# Designing a minibinder against acetyl-coenzyme A synthetase

A lysine in a serine- and glycine-containing loop is the landmark of this site on acetyl-coenzyme A synthetase. Nearby are two arginines and a helix that mixes glutamates with small side chains. Every structure and binding outcome described here comes from computation, and none from experiment.

Target sequence: MGTAEIESAMVAHPKVAEAAVVGVPHDIKGQGIYVYVTLITGEEPSEQLRLELKNWVRKEIGPIASPDVIQWAPGLPTTRSGKIMRRILRKIATAEYDGLGDISTLADPGVVQHLIDEHISINVA

Starting binder: SKELEIIMDNLFASFMSDFRKELTKQLTKAGKSPMMIRRTYHYYYVIYSDIYDETLEELKRQQ

Predicted starting complex, target first:
């Protein structure tokens, strides 16, 4: 099951503006499915919506493709051409904040710190 | 280097722009909906983006 299939299914959801899927280590499955989601204007993050999106992917592809984690993202780290920097996203998902490298070529480096802060908030509980 | 990353980003953007135009043309002719065309484009965007990332990484190691 490739991340391209999962990501394309997620972005097809009417409430999703952008999405990025990365694989992360998973103790049971070997590879976990970690998804960043940017919602369309007017939609707000909620646990109900998180379940809706997980069920959407499950329905579109199957149970094995259901996201393990959905992290809300007001924006994604992109190059100036708009290419999503999945290496950065994967390192954030695995808490490798020191290994991000040079982010000065991103269109908006401030997005990276916001995503780090949100990831820390998710894991502090 | 930064110069290599900028050059490769511009090449990727140009390639994907041409690809999108041709894909849209062919899928419209085949009667596919705009939603299906967008989903098909996004699927290939992710695949080509991953290939581009791997290529850029290899070129950087050769510097």
């Amino acid at each position: 099951m490739g991340t391209a299939e999962i990501e394309s299914a997620m972005v097809a959801h009417p409430k999703v503006a952008e999405a990025a899927v990365v694989g992360v280590p998973h103790d049971i499955k070997g590879q976990g499915i970690y998804v960043y989601v940017t919602l369309i204007t007017g939609e707000e993050p909620s646990e109900q919506l998180r379940l809706e999106l997980k069920n959407w992917v499950r329905k579109e592809i199957g149970p094995i493709a259901s996201p393990d984690v959905i992290q809300w993202a007001p924006g994604l780290p992109t190059t100036r051409s708009g290419k999503i920097m999945r290496r950065i996203l994967r390192k954030i998902a695995t808490a490798e904040y020191d290994g991000l490298g040079d982010i000065s070529t991103l269109a908006d480096p401030g997005v990276v710190q916001h995503l780090i802060d949100e990831h820390i908030s998710i894991n502090v509980a | 280097s930064k110069e290599l990353e900028i050059i490769m980003d511009n090449l990727f953007a140009s390639f994907m722009s041409d690809f999108r135009k041709e894909l849209t043309k062919q899928l419209t002719k085949a009667g596919k909906s705009p939603m299906m065309i967008r989903r098909t484009y996004h699927y290939y965007y992710v695949i080509y983006s991953d290939i581009y990332d791997e290529t850029l990484e290899e070129l950087k190691r050769q510097q």

The binder has 63 residues and meets the target with two helices. On the first, Asp9 hydrogen-bonds to the target's Thr79 and Ser81, and Phe12 rests against that lysine, Lys83. The second runs across the target's Ala4 to Val11 and continues toward Arg86 and Arg87.

## Round 1: R39K/E57P

After R39K/E57P, the predicted affinity is lower, and the starting design stays in place. Binder Arg39 lies over the target's Ser8 and Ala9 and pairs with Glu60, while binder Glu57 pairs with target Arg87. The variant cannot be placed reliably on the target. Lysine has a shorter reach and proline disrupts helices, so either could be responsible.

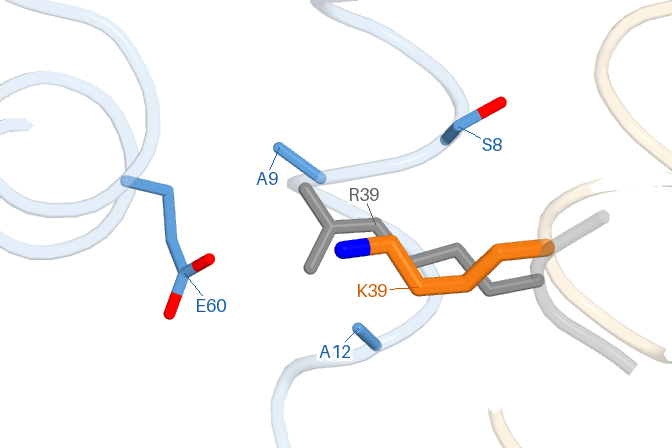
R39K near target Ser8, Ala9, Ala12 and Glu60, with the old side chain gray, the new one orange and target residues blue. Only one of the repeated predictions is pictured each time, with dashes for its possible hydrogen bonds; a bond that most other predictions lack is treated as absent in the text.

## Round 2: H42R

Bearing H42R, the binder is predicted to bind much more strongly, and this becomes the best design so far. His42, on the second helix, hydrogen-bonds to target Glu7 and touches Ser8 and Val11. Arginine keeps that packing, forms salt bridges with Glu7 and Glu18, and hydrogen-bonds to the backbone of Ala19. Its length and charge appear to suit this acidic patch well enough to outweigh the nearby positive charge of target Arg86.

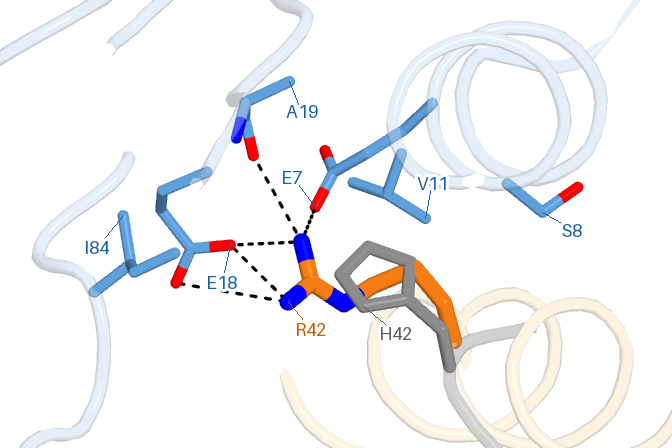
H42R among target Glu7, Ser8, Val11, Glu18, Ala19 and Ile84.

## Round 3: I6W/V46F/I47A

If I6W/V46F/I47A is tested, it should come out far behind the best design so far, so it is dropped. Binder Val46 and Ile47 both cover target Ala4, whereas Ile6 has no lasting contact. No dependable complex emerges. Crowding at 46, lost packing at 47 or a tryptophan that disturbs the fold are all plausible causes.

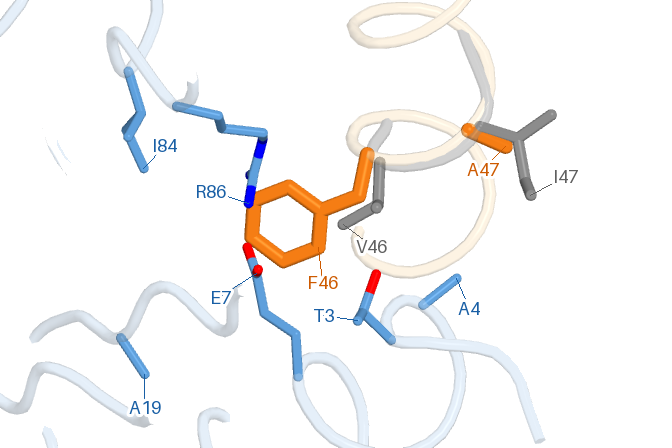
V46F/I47A laid onto the earlier design's pose, with target Thr3, Ala4, Glu7, Ala19, Ile84 and Arg86.

## Round 4: V46Y

The V46Y variant loses predicted affinity and is set aside. Binder Val46 sits against target Ala4, Glu7 and Arg86. Tyrosine retains these neighbors and adds hydrogen bonds to Thr3 and the Val21 backbone. The richer contacts do not explain the loss, though the ring may be too bulky for a close fit.

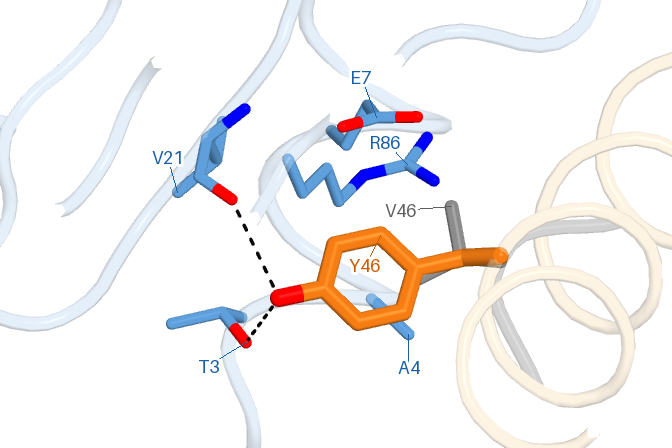
V46Y beside target Thr3, Ala4, Glu7, Val21 and Arg86.

## Round 5: Y43F/Y45E/V46Y

With Y43F/Y45E/V46Y, predicted affinity rises, and all three mutations are carried forward. Binder Phe43 covers target Ala4 and Glu5 as tyrosine did, and Tyr46 behaves as in round 4. Glu45 trades tyrosine's hydrogen bond to the target's Ile84 backbone for a salt bridge with Arg86, despite approaching the like-charged Glu7. Since V46Y alone was unfavorable, the gain probably comes from the other mutations, with the new ion pair the likelier source.

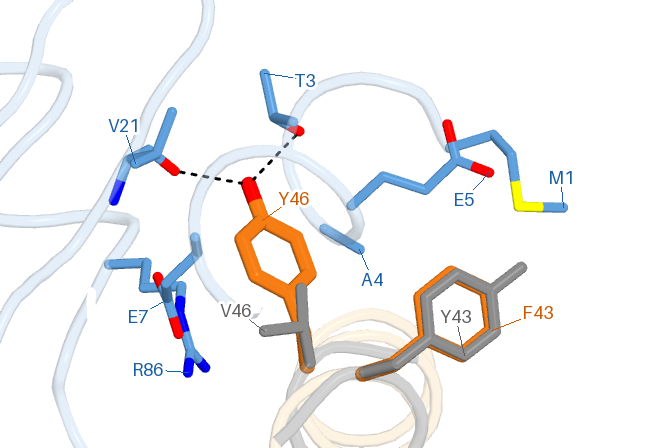
V46Y and Y43F with target Met1, Thr3, Ala4, Glu5, Glu7, Val21 and Arg86.

## Round 6: D9E/F12A/D53E

After D9E/F12A/D53E, the computed affinity is far lower, and the round 5 design stands. Binder Glu9 still hydrogen-bonds to target Thr79 and Ser81 but misses the Ser81 backbone. Ala12 no longer reaches target Lys83. Binder Glu53 keeps aspartate's salt bridge to that lysine but leaves Arg87. The loop seems to need a precise fit, although no single mutation can be blamed.

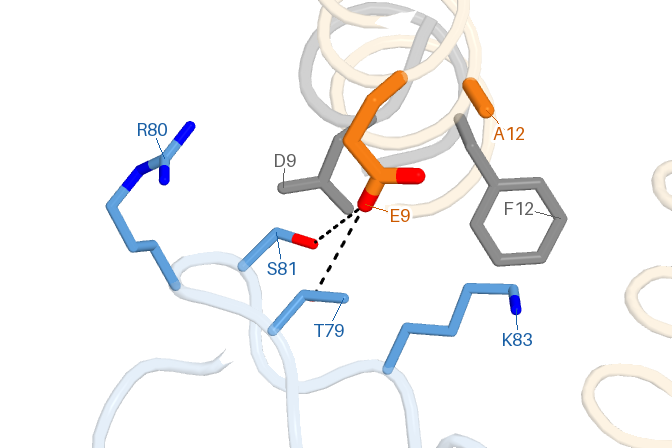
D9E and F12A by target Thr79, Arg80, Ser81 and Lys83.

## Round 7: R39W/R42K/E57W

Bearing R39W/R42K/E57W, the binder is expected to bind much less strongly, and the variant is discarded. The tryptophans still touch the target but give up the salt bridges to its Glu60 and Arg87. Binder Lys42 pairs with target Glu7 yet loses Glu18, Val11 and the Ala19 backbone. A lysine amine probably cannot span the partners that arginine's broad guanidinium does, but the tryptophans may share the cost.

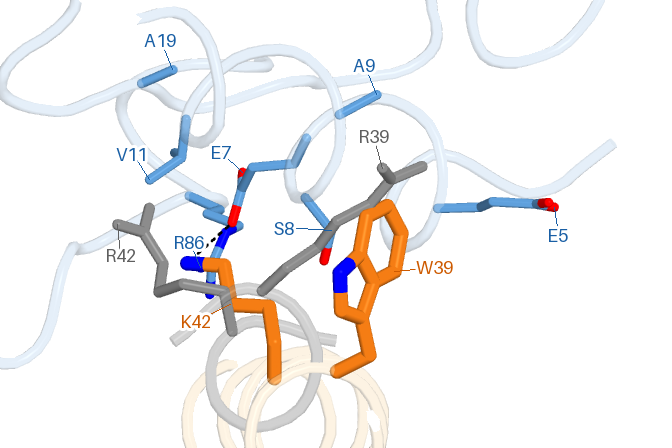
R42K and R39W with target Glu5, Glu7, Ser8, Ala9, Val11, Ala19 and Arg86.

## Round 8: M35R

If M35R is tested, it should come out about level with the best design so far, which keeps its methionine. Binder Met35 leans on target Ala12, whereas arginine only grazes it. This contact at the edge of the interface apparently contributes little.

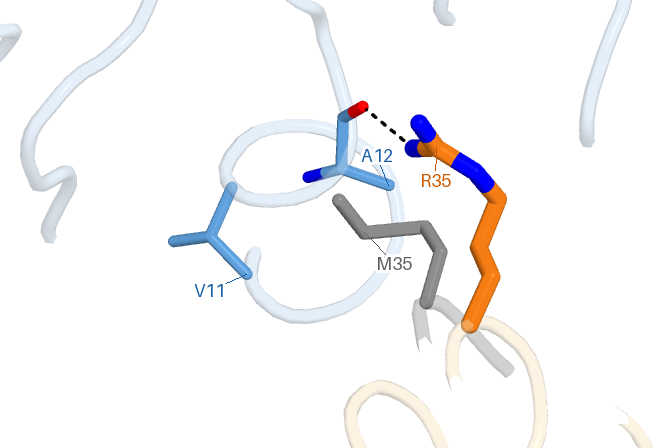
M35R near target Val11 and Ala12.

## Round 9: K2L/F12L/F43L

The K2L/F12L/F43L variant loses much of its predicted affinity and is not kept. Binder Leu2 cannot make lysine's hydrogen bond to target Ser104. Leu12 still meets target Lys83, and Leu43 still meets Ala4 and Glu5, but binder Asp9 loses its bond to the Ser81 backbone. Leucine may cover these surfaces less fully than an aromatic ring, though the effects are not separated.

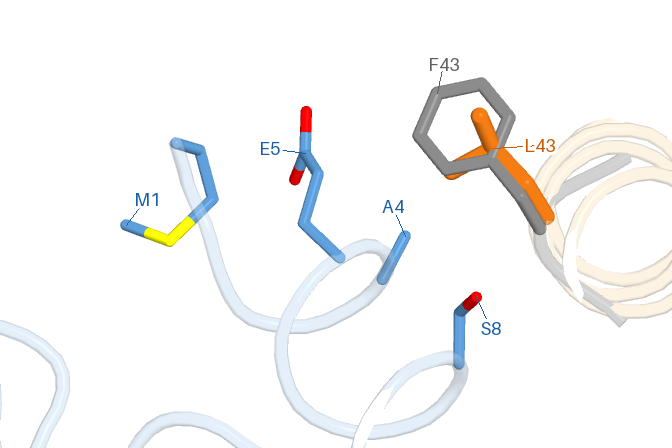
F43L with target Met1, Ala4, Glu5 and Ser8.

## Round 10: E57T

With E57T, predicted affinity holds roughly steady, and glutamate is retained. Binder Glu57 lies against target Arg87 and forms a salt bridge with it, while threonine hardly reaches it. The ion pair seems dispensable, perhaps because water competes for it. Its loss is therefore an unlikely explanation for rounds 1 and 7.

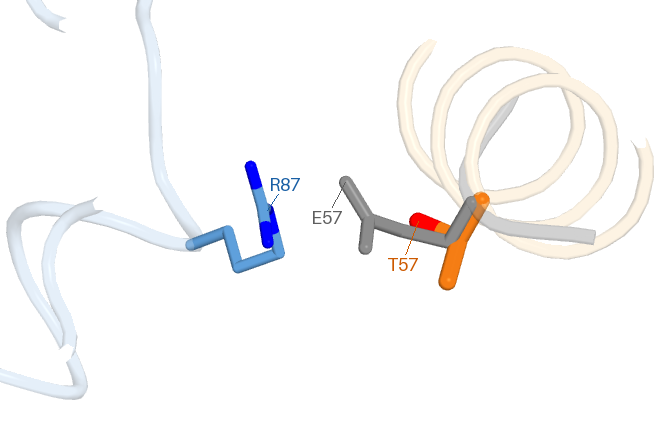
E57T beside target Arg87.

## Round 11: S49E

After S49E, the modelled affinity is lower, so serine stays. Binder Ser49 hydrogen-bonds to both Lys83 and Arg86 of the target. Glutamate brushes Lys83 and forms a salt bridge with Arg86, but binder Glu45 loses its own bridge to that arginine. The new acid appears to displace an existing partner while sacrificing serine's hydrogen bonds.

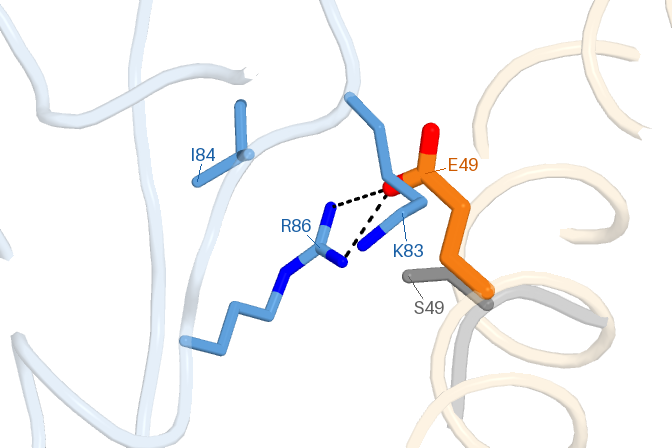
S49E among target Lys83, Ile84 and Arg86.

## Round 12: S49N/D53N/E57Q

Bearing S49N/D53N/E57Q, the binder is predicted to bind far more weakly and is dropped. The original residues face the target's basic Lys83, Arg86 and Arg87, and with amides in their place no convincing complex is found. Given round 10, neutralizing binder Asp53 or enlarging Ser49 is more suspect than the change at 57.

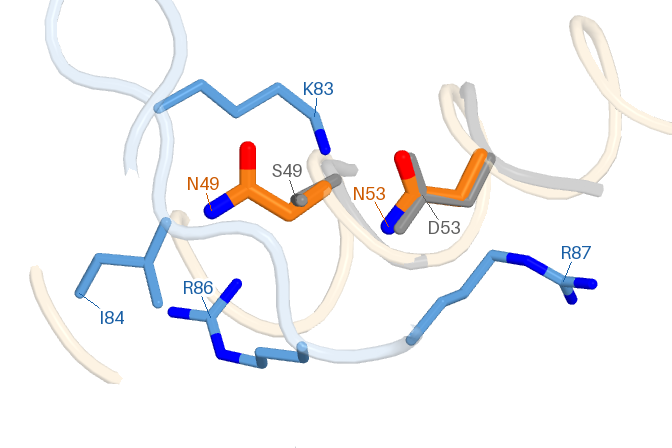
S49N and D53N laid onto the earlier design's pose, with target Lys83, Ile84, Arg86 and Arg87.

## Round 13: E5K/E45M

If E5K/E45M is tested, it should come out far behind the best design so far, which is unchanged. Binder Glu5 only skims target Thr105, whereas Glu45 pairs with Arg86. The variant's placement is too uncertain to read contacts from. Removing that salt bridge is a plausible cause, as is adding positive charge near a basic part of the target.

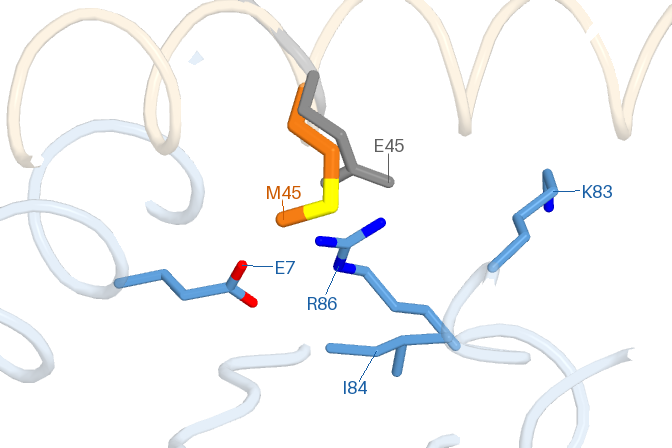
E45M laid onto the earlier design's pose, with target Glu7, Lys83, Ile84 and Arg86.

## Round 14: Y46V/D50E

The Y46V/D50E variant gains predicted affinity and becomes the best design so far. Binder Val46 gives up tyrosine's hydrogen bonds and touches just Ala4 and Glu7 of the target, while binder Arg38 settles against target Val11. Neither acid at position 50 has a persistent contact. Together with round 4, this suggests that compact valine fits better, although Glu50 may help indirectly.

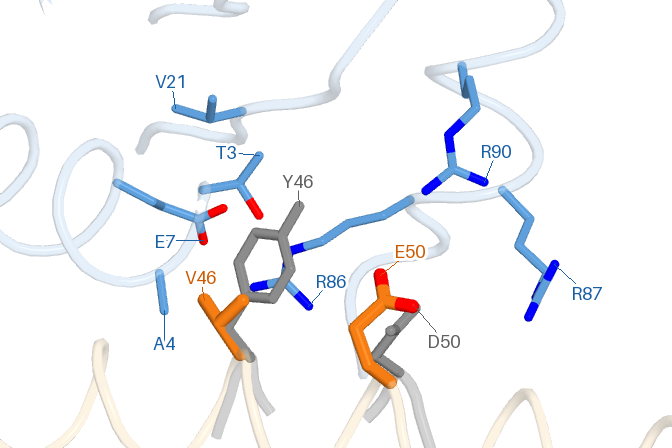
Y46V and D50E with target Thr3, Ala4, Glu7, Val21, Arg86, Arg87 and Arg90.

## Round 15: F43Y

With F43Y, predicted affinity is about the same, and phenylalanine remains. Either ring on the binder covers target Ala4 and Glu5, so the hydroxyl seems unimportant. This points further toward Y45E as the useful mutation in round 5.

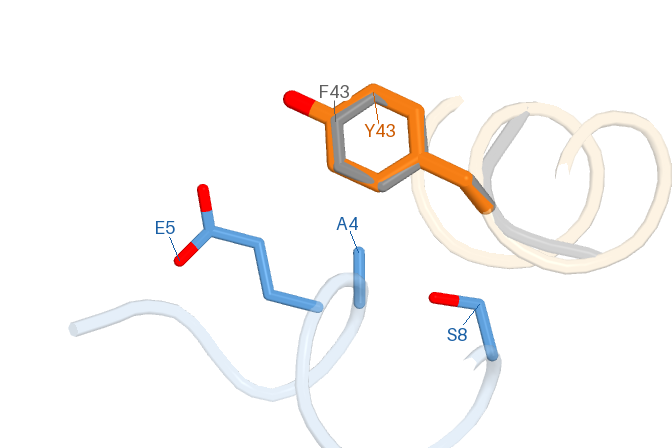
F43Y over target Ala4, Glu5 and Ser8.

## Round 16: K2Y/E54A

After K2Y/E54A, the computed affinity is essentially unchanged, and neither mutation is adopted. Binder Lys2 pairs with target Asp102 and hydrogen-bonds to Ser104, whereas tyrosine rests on Thr105. Binder Ala54 loses glutamate's faint contact with target Arg87. The new packing may offset the lost polar bonds, or both positions may matter little.

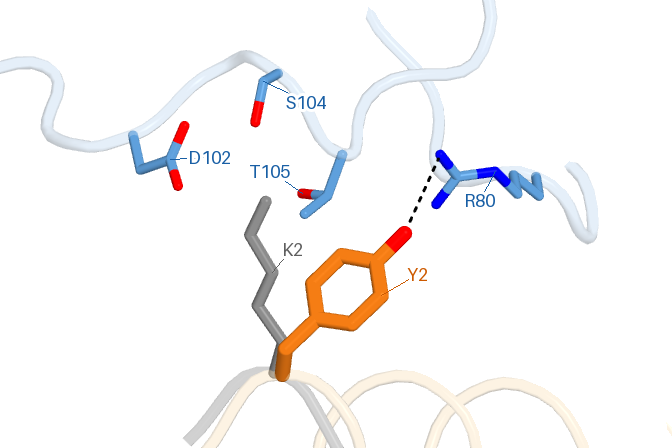
K2Y near target Arg80, Asp102, Ser104 and Thr105.

## Round 17: K2N/V46R

Bearing K2N/V46R, the binder is expected to bind much less strongly, so the round 14 design stands. Binder Asn2 scarcely touches the target. Arg46 gains a salt bridge with target Glu7 and hydrogen bonds to Thr3 and the Val21 backbone, but sits near the positive Arg86. Binder Arg42 also loses its packing against Glu7. Bulk and repulsion at 46 are likely causes, though K2N may contribute.

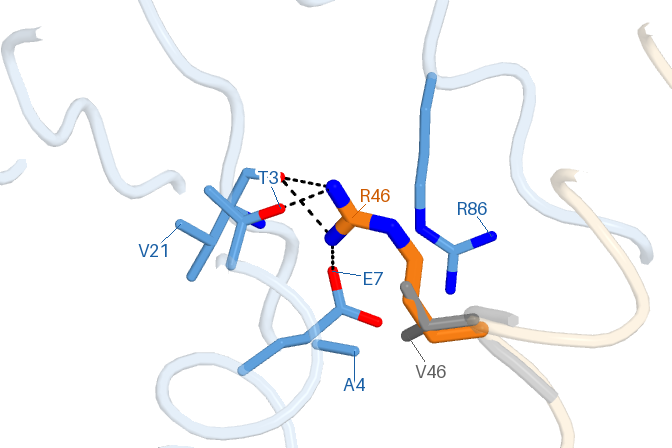
V46R among target Thr3, Ala4, Glu7, Val21 and Arg86.

## The final design

The best design overall comes from round 14 and differs from the start by H42R/Y43F/Y45E/D50E. It is predicted to bind far more strongly than the starting binder, with a confidently modelled interface.

Final binder: SKELEIIMDNLFASFMSDFRKELTKQLTKAGKSPMMIRRTYRFYEVIYSEIYDETLEELKRQQ

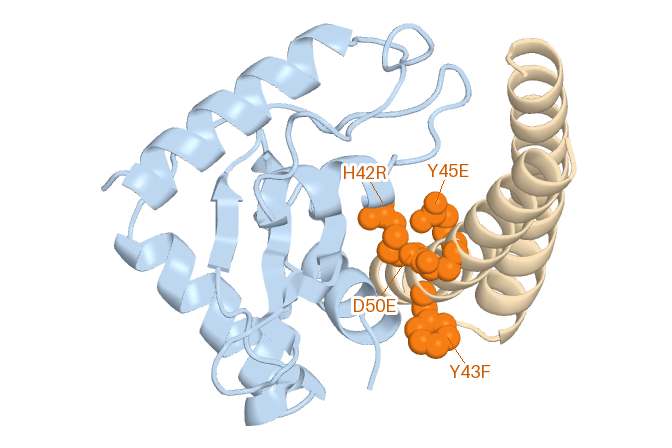
The final complex, with the target pale blue, the binder pale orange and side chains that differ from the start as orange spheres.

## What this target wants from a binder

The predictions favor, most clearly, arginine at binder position 42, where it reaches target Glu7, Glu18 and the Ala19 backbone. Facing target Arg86 and Lys83, they favor glutamate at 45, a small serine at 49 and aspartate at 53. Over target Ala4, they favor compact valine at 46 and an aromatic ring at 43.

Binder Asp9 and Phe12 against the lysine loop, Arg39 by target Glu60 and Ile47 on target Ala4 are worth keeping. Like the case for Asp53 and Glu45, the case for these rests on combined mutations. Binder positions 35 and 57 look tolerant, as do 2 and 54 in the pairing tried.

The predictions argue against bulky or positive side chains at 46, a competing acid at 49, and stripping negative charge from 45 or 53. On this surface, extra contacts often accompany weaker predicted binding, so a new side chain should be judged by how well it fits with its neighbors.